# Shaping a helical minibinder against a CobQ/CobB/MinD/ParA domain protein

The target is a protein from Eubacteriales that contains a CobQ/CobB/MinD/ParA nucleotide binding domain.

Target sequence: MNTRAADREGLLGRRVLVLMGGYGAGKTQLAINLSLQRARAGRRVALVDLDLVNPYFRSREISERLSEEGVRVIRPEGDLAFAENPSLPAQIAGVLRDRSMDVVLDVGGNENGAAIVGRYHDLLQGRDIAVLQVVNVFRPFSTSVAEIEELRLVMENRSHLKVQGWINNSNLQDWTTLADWEKSGEVLADLVKASRIPLVGCGVNPEWAEALGLVWQPEWIPVKRYLKLGWKGSKRE

Starting minibinder, 68 residues: MGKKEREKRRILRSFMKFMLVEWDSQLQFHIDVYNENPGNKELRKDAKSYIKRLKVKIAQLKAKIAAV

The predicted pose of the binder on its target:
């Protein structure tokens, strides 16, 4: 019996992950965690950061740390627009053509990032791909099924890709109560019913879960905070 | 109203106030994007639209907090 094909069951096990979602959904933090988890399992992985306006990812420090752990980071330099990064399109195409490489694509928080991903439609169609929308129901424009669906349709139109699964990454960091998180699950259940797109995972901070005495579930994705500064976050003290 | 119900309302108000802090931070971030990029028409247009829409959402959240 060979279980290696079964070890990659579900969308989260696909070799190419395309992460979509709005501002503040936590796509970059999730992308970092997923990339590190793959590298630590011995896989070759690239993290492609397509968010040119992402408030959470402004430091070369995290890029260098990821590279030291074996994650190839592909991102725009400084504040340059995508078109002003002449080597960036070739780097993205290169990792997508390399079938021995896992790829995590962080699409960014707006239509422009989705449009960039759409330029690689043919390369993406040739890969073992999952297109996933990351949801945080505590952020503006993401608090209802209608708002989340509106974003999905816009992103699908711009990227020419179809969202295949939801990731519930709902949190207010350390301030998330169990009741609030359970309410996020209710929103996601309604979203699944309305969209007929499955929930494939939940982003959960391991320290938060431990502090609350929660039993870890198989579909939970450990999300540690590697990005602490995007905009000097508010402190609850 | 009972003691349990008052406690639930206090917790809900506190949670929504934390949401408001995060939403105000997002508003300020996009204001900064608008102000810091005077030569970038596309970026300013996106930021301005987001600011306008976000101000409406923040006002709605403030009203919800006041009603609890």
């Amino acid at each position: 019996m060979n279980t290696r094909a079964a070890d990659r069951e579900g969308l989260l096990g696909r070799r190419v992950l395309v992460l979509m979602g709005g501002y503040g959904a936590g796509k970059t933090q999730l992308a970092i965690n997923l990339s590190l988890q793959r590298a630590r399992a011995g896989r070759r992985v690239a993290l492609v950061d397509l968010d040119l306006v992402n408030p959470y990812f402004r430091s070369r420090e995290i890029s260098e740390r990821l590279s030291e752990e074996g994650v190839r980071v592909i991102r725009p330099e400084g504040d340059l627009a995508f078109a002003e990064n002449p080597s960036l399109p070739a780097q993205i195409a290169g990792v997508l053509r390399d079938r021995s490489m896992d790829v995590v694509l962080d699409v960014g928080g707006n239509e422009n990032g989705a449009a960039i991903v759409g330029r690689y439609h043919d390369l993406l169609q040739g890969r073992d791909i999952a297109v996933l929308q990351v949801v945080n129901v505590f952020r503006p424009f993401s608090t209802s099924v209608a708002e989340i669906e509106e974003l999905r349709l816009v992103m699908e139109n711009r990227s020419h890709l179809k969202v295949q699964g939801w990731i519930n990454n709902s949190n207010l960091q350390d301030w998330t109560t169990l009741a609030d998180w359970e309410k996020s699950g209710e929103v996601l259940a309604d979203l699944v019913k309305a969209s007929r797109i499955p929930l494939v995972g939940c982003g959960v901070n391991p320290e938060w879960a431990e502090a609350l005495g929660l039993v870890w579930q198989p579909e939970w994705i450990p999300v540690k905070r590697y990005l602490k500064l995007g905009w000097k976050g508010s402190k609850r003290e | 109203m009972g003691k349990k119900e008052r406690e639930k309302r206090r917790i809900l108000r506190s949670f929504m106030k934390f949401m408001l802090v995060e939403w105000d931070s997002q508003l300020q971030f996009h204001i900064d994007v608008y102000n810091e990029n005077p030569g970038n028409k596309e970026l300013r247009k996106d930021a301005k639209s987001y600011i306008k829409r976000l101000k409406v959402k923040i006002a709605q959240l403030k009203a919800k907090i006041a009603a609890v």

The site consists mostly of target loops, which present nonpolar and aromatic side chains such as Y23, V53, F138, P140, F141, L172 and W175. Among them lie the target's charged R139, E147 and D180. The binder meets this surface with two helices. All structures and outcomes here come from a structural model and are plausible but untested predictions.

## 1. Mutant L43E

L43, in the binder's second helix, rests against target V53. Introduce L43E and what you get is a predicted decline in binding. The mutant cannot be placed reliably on the target, so its contacts are unknown. A carboxylate is probably a poor partner for nonpolar valine.

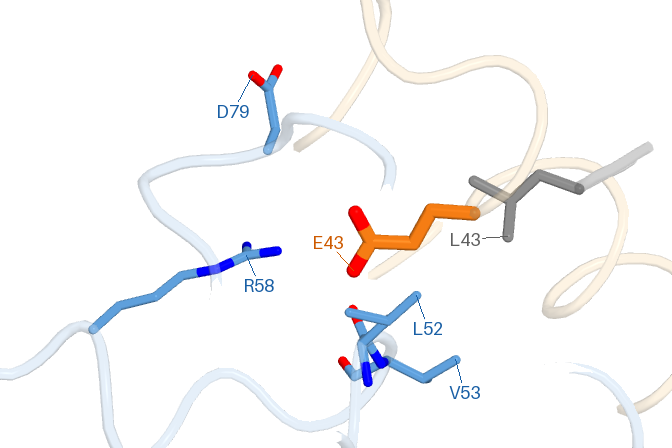
L43E, with the old side chain in gray, the new one in orange, and target L52, V53, R58 and D79 in blue. Dashes in these pictures mark polar contacts in a single prediction; the description keeps to bonds found in a majority of the models.

## 2. Mutant E22H

In the binder's first helix, E22 forms a salt bridge with target R139 and a hydrogen bond with target S234. Under E22H, the predicted affinity moves downward. No dependable binding geometry emerges. Histidine may give up the charge pairing without supplying anything useful in return.

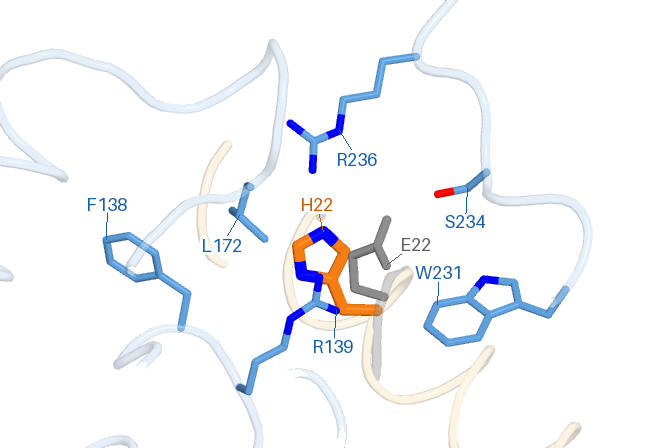
E22H, overlaid on the earlier design's pose, with target F138, R139, L172, W231, S234 and R236.

## 3. Mutant Y50I

Binder Y50, in the second helix, lies against the rings of target Y23 and F141. Should the binder carry Y50I, its affinity is expected to fall. The mutant's placement is uncertain, but a shorter, branched side chain plausibly cannot reach both rings.

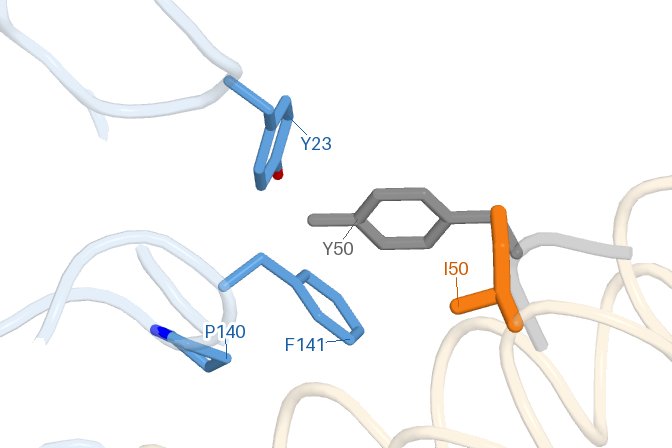
Y50I beside target Y23, P140 and F141.

## 4. Mutant K57Y

Further along that helix, binder K57 touches target F141 and forms a salt bridge with target E147. Introduce K57Y and the result is weaker predicted binding, with no trustworthy pose. Tyrosine lacks lysine's positive charge, which may explain the loss. The starting sequence remains the best design so far.

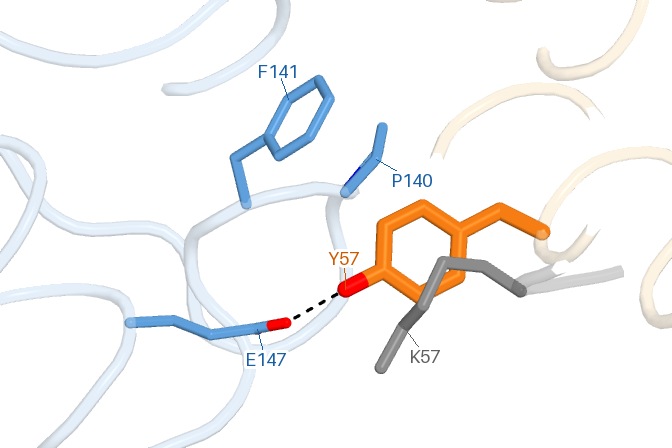
K57Y near target P140, F141 and E147.

## 5. Mutant F18K

F18, in the binder's first helix, leans on target W175 and R236. Under F18K, the computed affinity moves sharply upward. The lysine lies against target L172 and forms a salt bridge with target D180, while binder Q26 gains contact with target P140. Lysine probably suits this spot because its hydrocarbon stem can cover a nonpolar surface while its tip reaches an acid. F18K is carried forward.

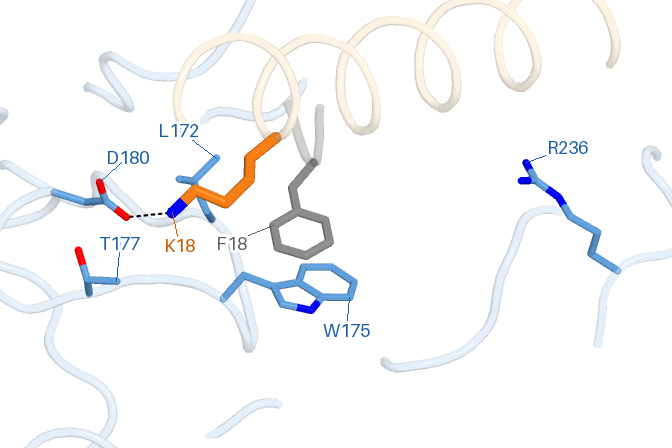
F18K among target L172, W175, T177, D180 and R236.

## 6. Mutant Y50V

In the best design so far, binder Y50 still spans target Y23 and F141. Should the binder carry Y50V, its affinity is predicted to fall steeply. Valine keeps only the contact with target Y23, and binder Q26 loses a hydrogen bond to that residue's backbone. The side chain appears too small to bridge the two target loops.

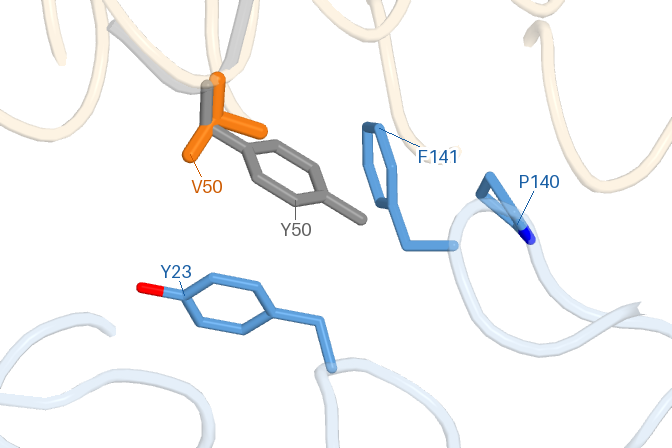
Y50V with target Y23, P140 and F141.

## 7. Mutant L54I

Binder L54, a helical turn beyond Y50, sits on target P140 and F141. Introduce L54I and modelled binding declines. Isoleucine retains target F141 but loses the proline, and binder D46 no longer rests against target N110. Leucine and isoleucine are isomers, so shape is the likely issue: branching nearer the backbone changes where the bulk sits.

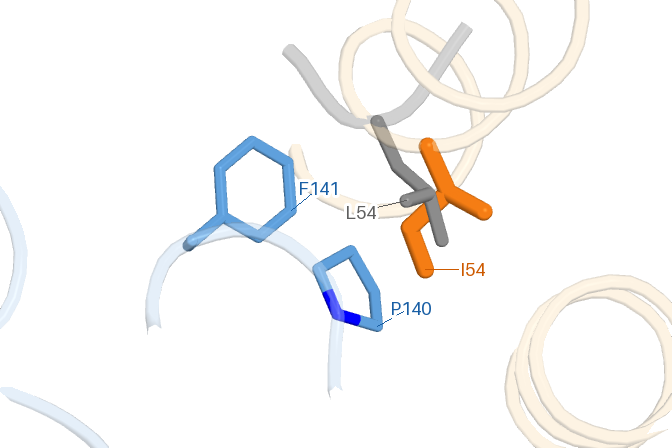
L54I next to target P140 and F141.

## 8. Mutant E22L

Binder E22 now lies along target R139, pairs with its charge and hydrogen-bonds to target Q173. Under E22L, the predicted affinity moves upward. Leucine nestles among target R139, L172, Q173 and W175. Binder Q26 gains a hydrogen bond to target R139, although binder D46 loses its packing against target N110.

Broader nonpolar contact seems to outweigh the lost salt bridge, perhaps because the arginine finds another polar partner. The more polar histidine, tried before F18K was present, presumably offers no such compensation. E22L joins F18K in the best design so far.

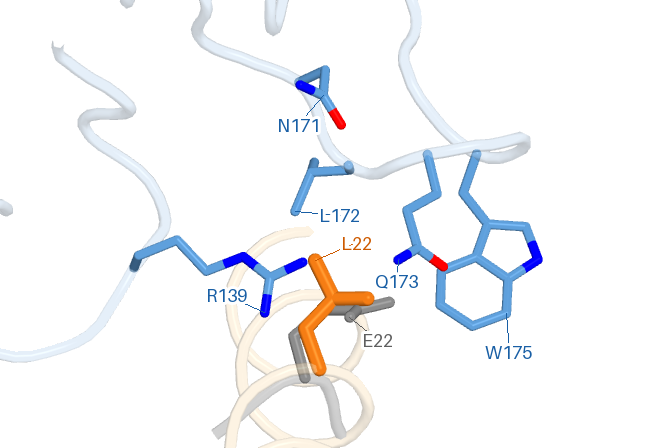
E22L amid target R139, N171, L172, Q173 and W175.

## 9. Mutant K62I

K62, late in the binder's second helix, has no lasting contact with the target. Should the binder carry K62I, its affinity is expected to hold steady. Isoleucine finds no partner either, which suggests a position outside the interface. The mutation is not kept.

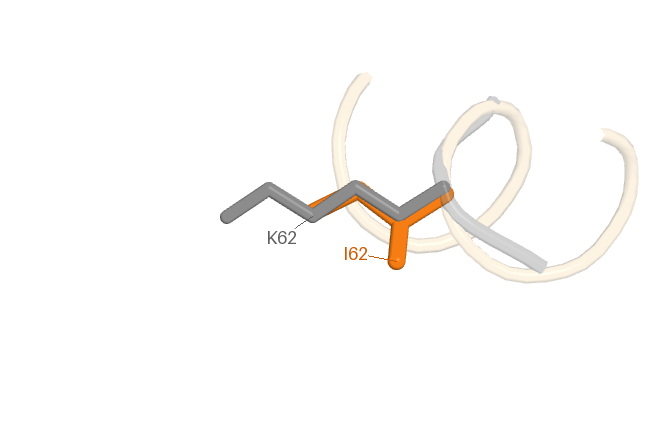
K62I, with no target residue near enough to be drawn.

## 10. Mutant Y50V in the presence of E22L

With E22L in place, binder Y50 continues to touch target Y23 and F141. Introduce Y50V here and what you get is a large decline in predicted binding. Valine has no consistent target contact. Hydrogen bonds also vanish between binder N40 and the backbone of target D79, and between binder D46 and target N110. The tyrosine may therefore help seat this whole stretch of the binder.

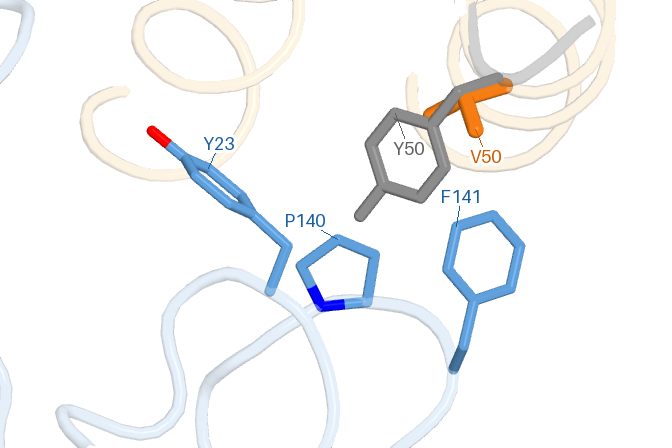
Y50V alongside target Y23, P140 and F141.

## 11. Mutant Q26W

Binder Q26, in the first helix, hydrogen-bonds to target R139 and touches target P140. Under Q26W, the modelled affinity moves downward. Tryptophan reaches target Y23, G24, R139 and L229, and binder F29 picks up target G230. However, the hydrogen bond is gone, and binder L22 loses contact with target R139. The added surface apparently does not repay the interactions it displaces.

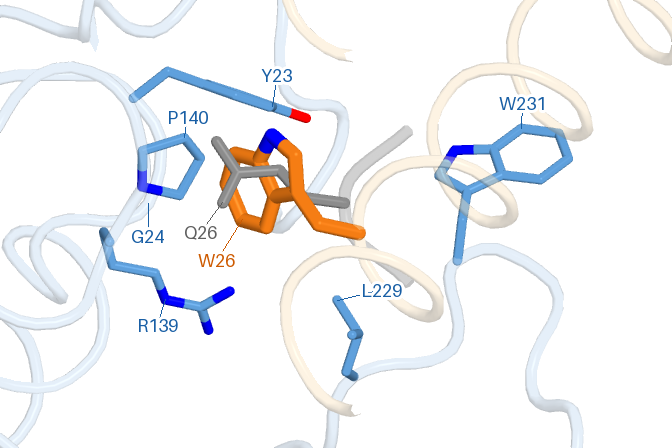
Q26W among target Y23, G24, R139, P140, L229 and W231.

## 12. Mutant N37Q

N37, in a binder loop, only grazes target D79. Should the binder carry N37Q, its predicted affinity stays about level. The longer glutamine settles against target D79, and binder D46 regains packing with target N110. These contacts seem to add little, and N37 is retained.

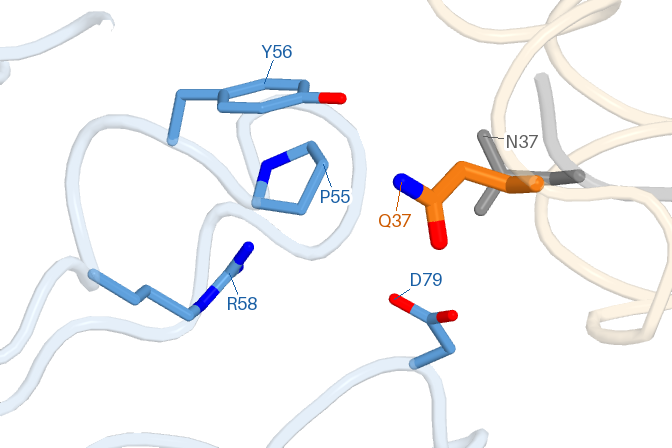
N37Q near target P55, Y56, R58 and D79.

## 13. Mutant F15R

F15, in the binder's first helix, contacts target F138, L172 and D180. Introduce F15R and the result is a large improvement in computed binding. Arginine lies against target F138, D180 and K183, forms a salt bridge with that aspartate, and hydrogen-bonds to the backbone of target A179. It probably succeeds by keeping much of the packing while satisfying polar groups that a phenyl ring cannot. F15R is carried forward with F18K and E22L.

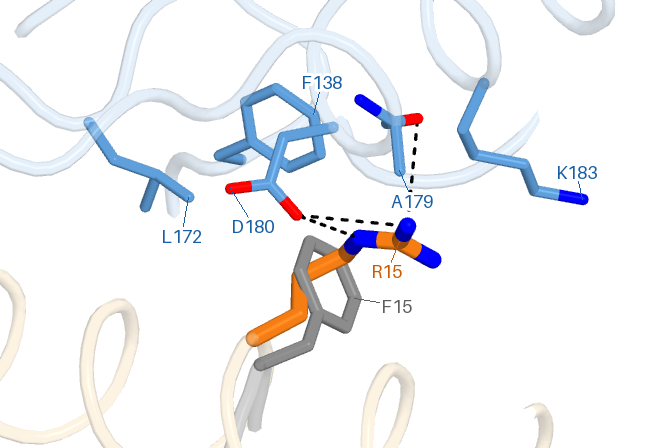
F15R with target F138, L172, A179, D180 and K183.

## 14. Mutant Q28I

Binder Q28 belongs to the first helix but does not consistently touch the target. Under Q28I, the predicted affinity is essentially unchanged. Isoleucine also lacks a stable contact, so its nonpolar surface presumably goes unused. The mutation is set aside.

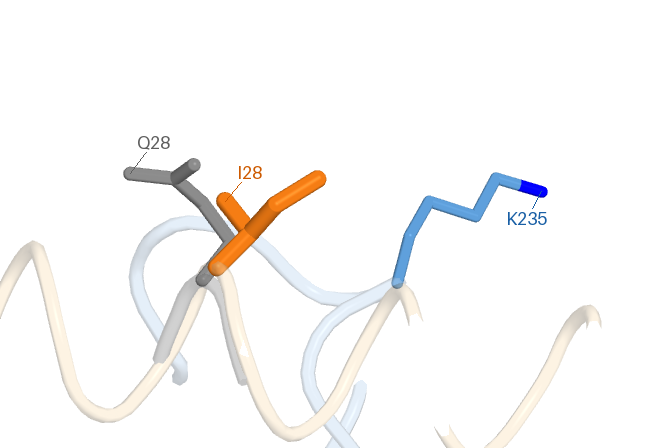
Q28I and target K235.

## 15. Mutant H30S

H30, in the binder's first helix, rests on target Y23. Should the binder carry H30S, its affinity is expected to hold steady. Serine makes no lasting target contact, and binder F29 parts from target V53. Binder D46 exchanges a hydrogen bond with target Y23 for one with target N112. The contacts do not clearly explain why these losses are tolerated. H30 stays.

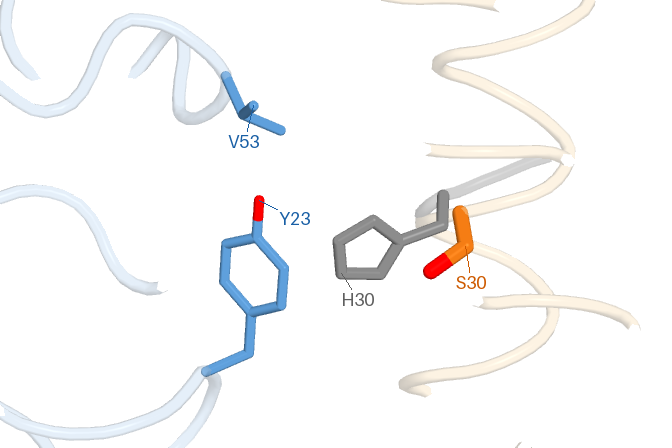
H30S beside target Y23 and V53.

## 16. Mutant K18F

Binder K18 now touches target L172 and W175, hydrogen-bonds to the latter's backbone, and forms a salt bridge with target D180. Introduce K18F, restoring the original residue, and predicted binding drops sharply. Phenylalanine contacts only target W175, and the binder shifts. Binder R15 loses its contacts with target F138 and K183 and its hydrogen bond to target A179. The lysine thus seems both to bind directly and to hold the neighbouring arginine in position, so it is retained.

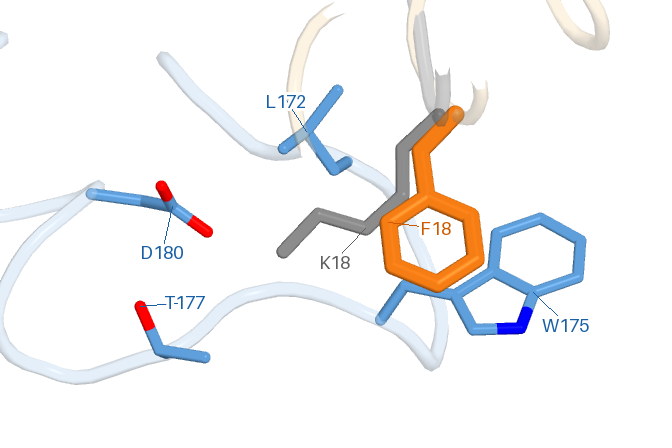
K18F with target L172, W175, T177 and D180.

## What the target wants from a binder

The best design overall carries F15R, F18K and E22L. It is predicted to bind far better than the starting design, and its interface is modelled with confidence.

Final sequence: MGKKEREKRRILRSRMKKMLVLWDSQLQFHIDVYNENPGNKELRKDAKSYIKRLKVKIAQLKAKIAAV

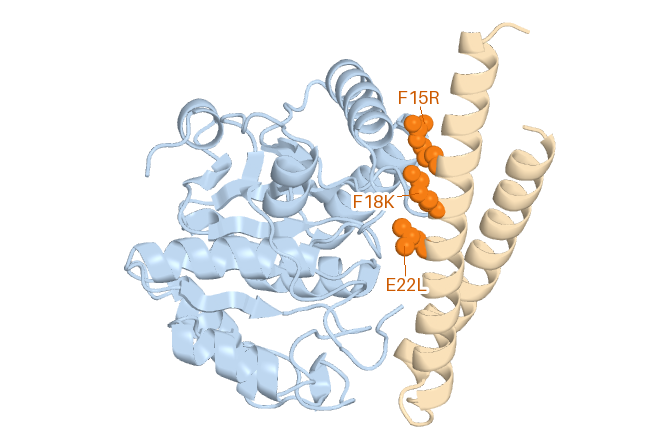
The final complex, with the target in pale blue, the binder in pale orange, and the side chains introduced by F15R, F18K and E22L as orange spheres.

The predictions most strongly favor long, positively charged side chains at binder positions 15 and 18, where arginine and lysine converge on target D180 while covering nearby nonpolar groups. At position 22 they favor leucine, against target L172 and W175, with binder Q26 supplying a hydrogen bond to target R139. Binder W23 hydrogen-bonds to the backbone of target F138 in both the starting and final designs, though no mutant tests its contribution.

On the binder's second helix, the predictions favor the original residues: nonpolar L43 against target V53, aromatic Y50 across target Y23 and F141, L54 on target P140, and positively charged K57 beside target E147.

The choices predicted to weaken binding are phenylalanine at binder position 15 or 18, histidine at 22, bulky tryptophan at 26, glutamate at 43, beta-branched residues at 50 or 54, and tyrosine at 57. The mutations tried at 28, 30, 37 and 62 make little computed difference. Overall, the predictions favor a close match of shape and charge over simply adding nonpolar surface.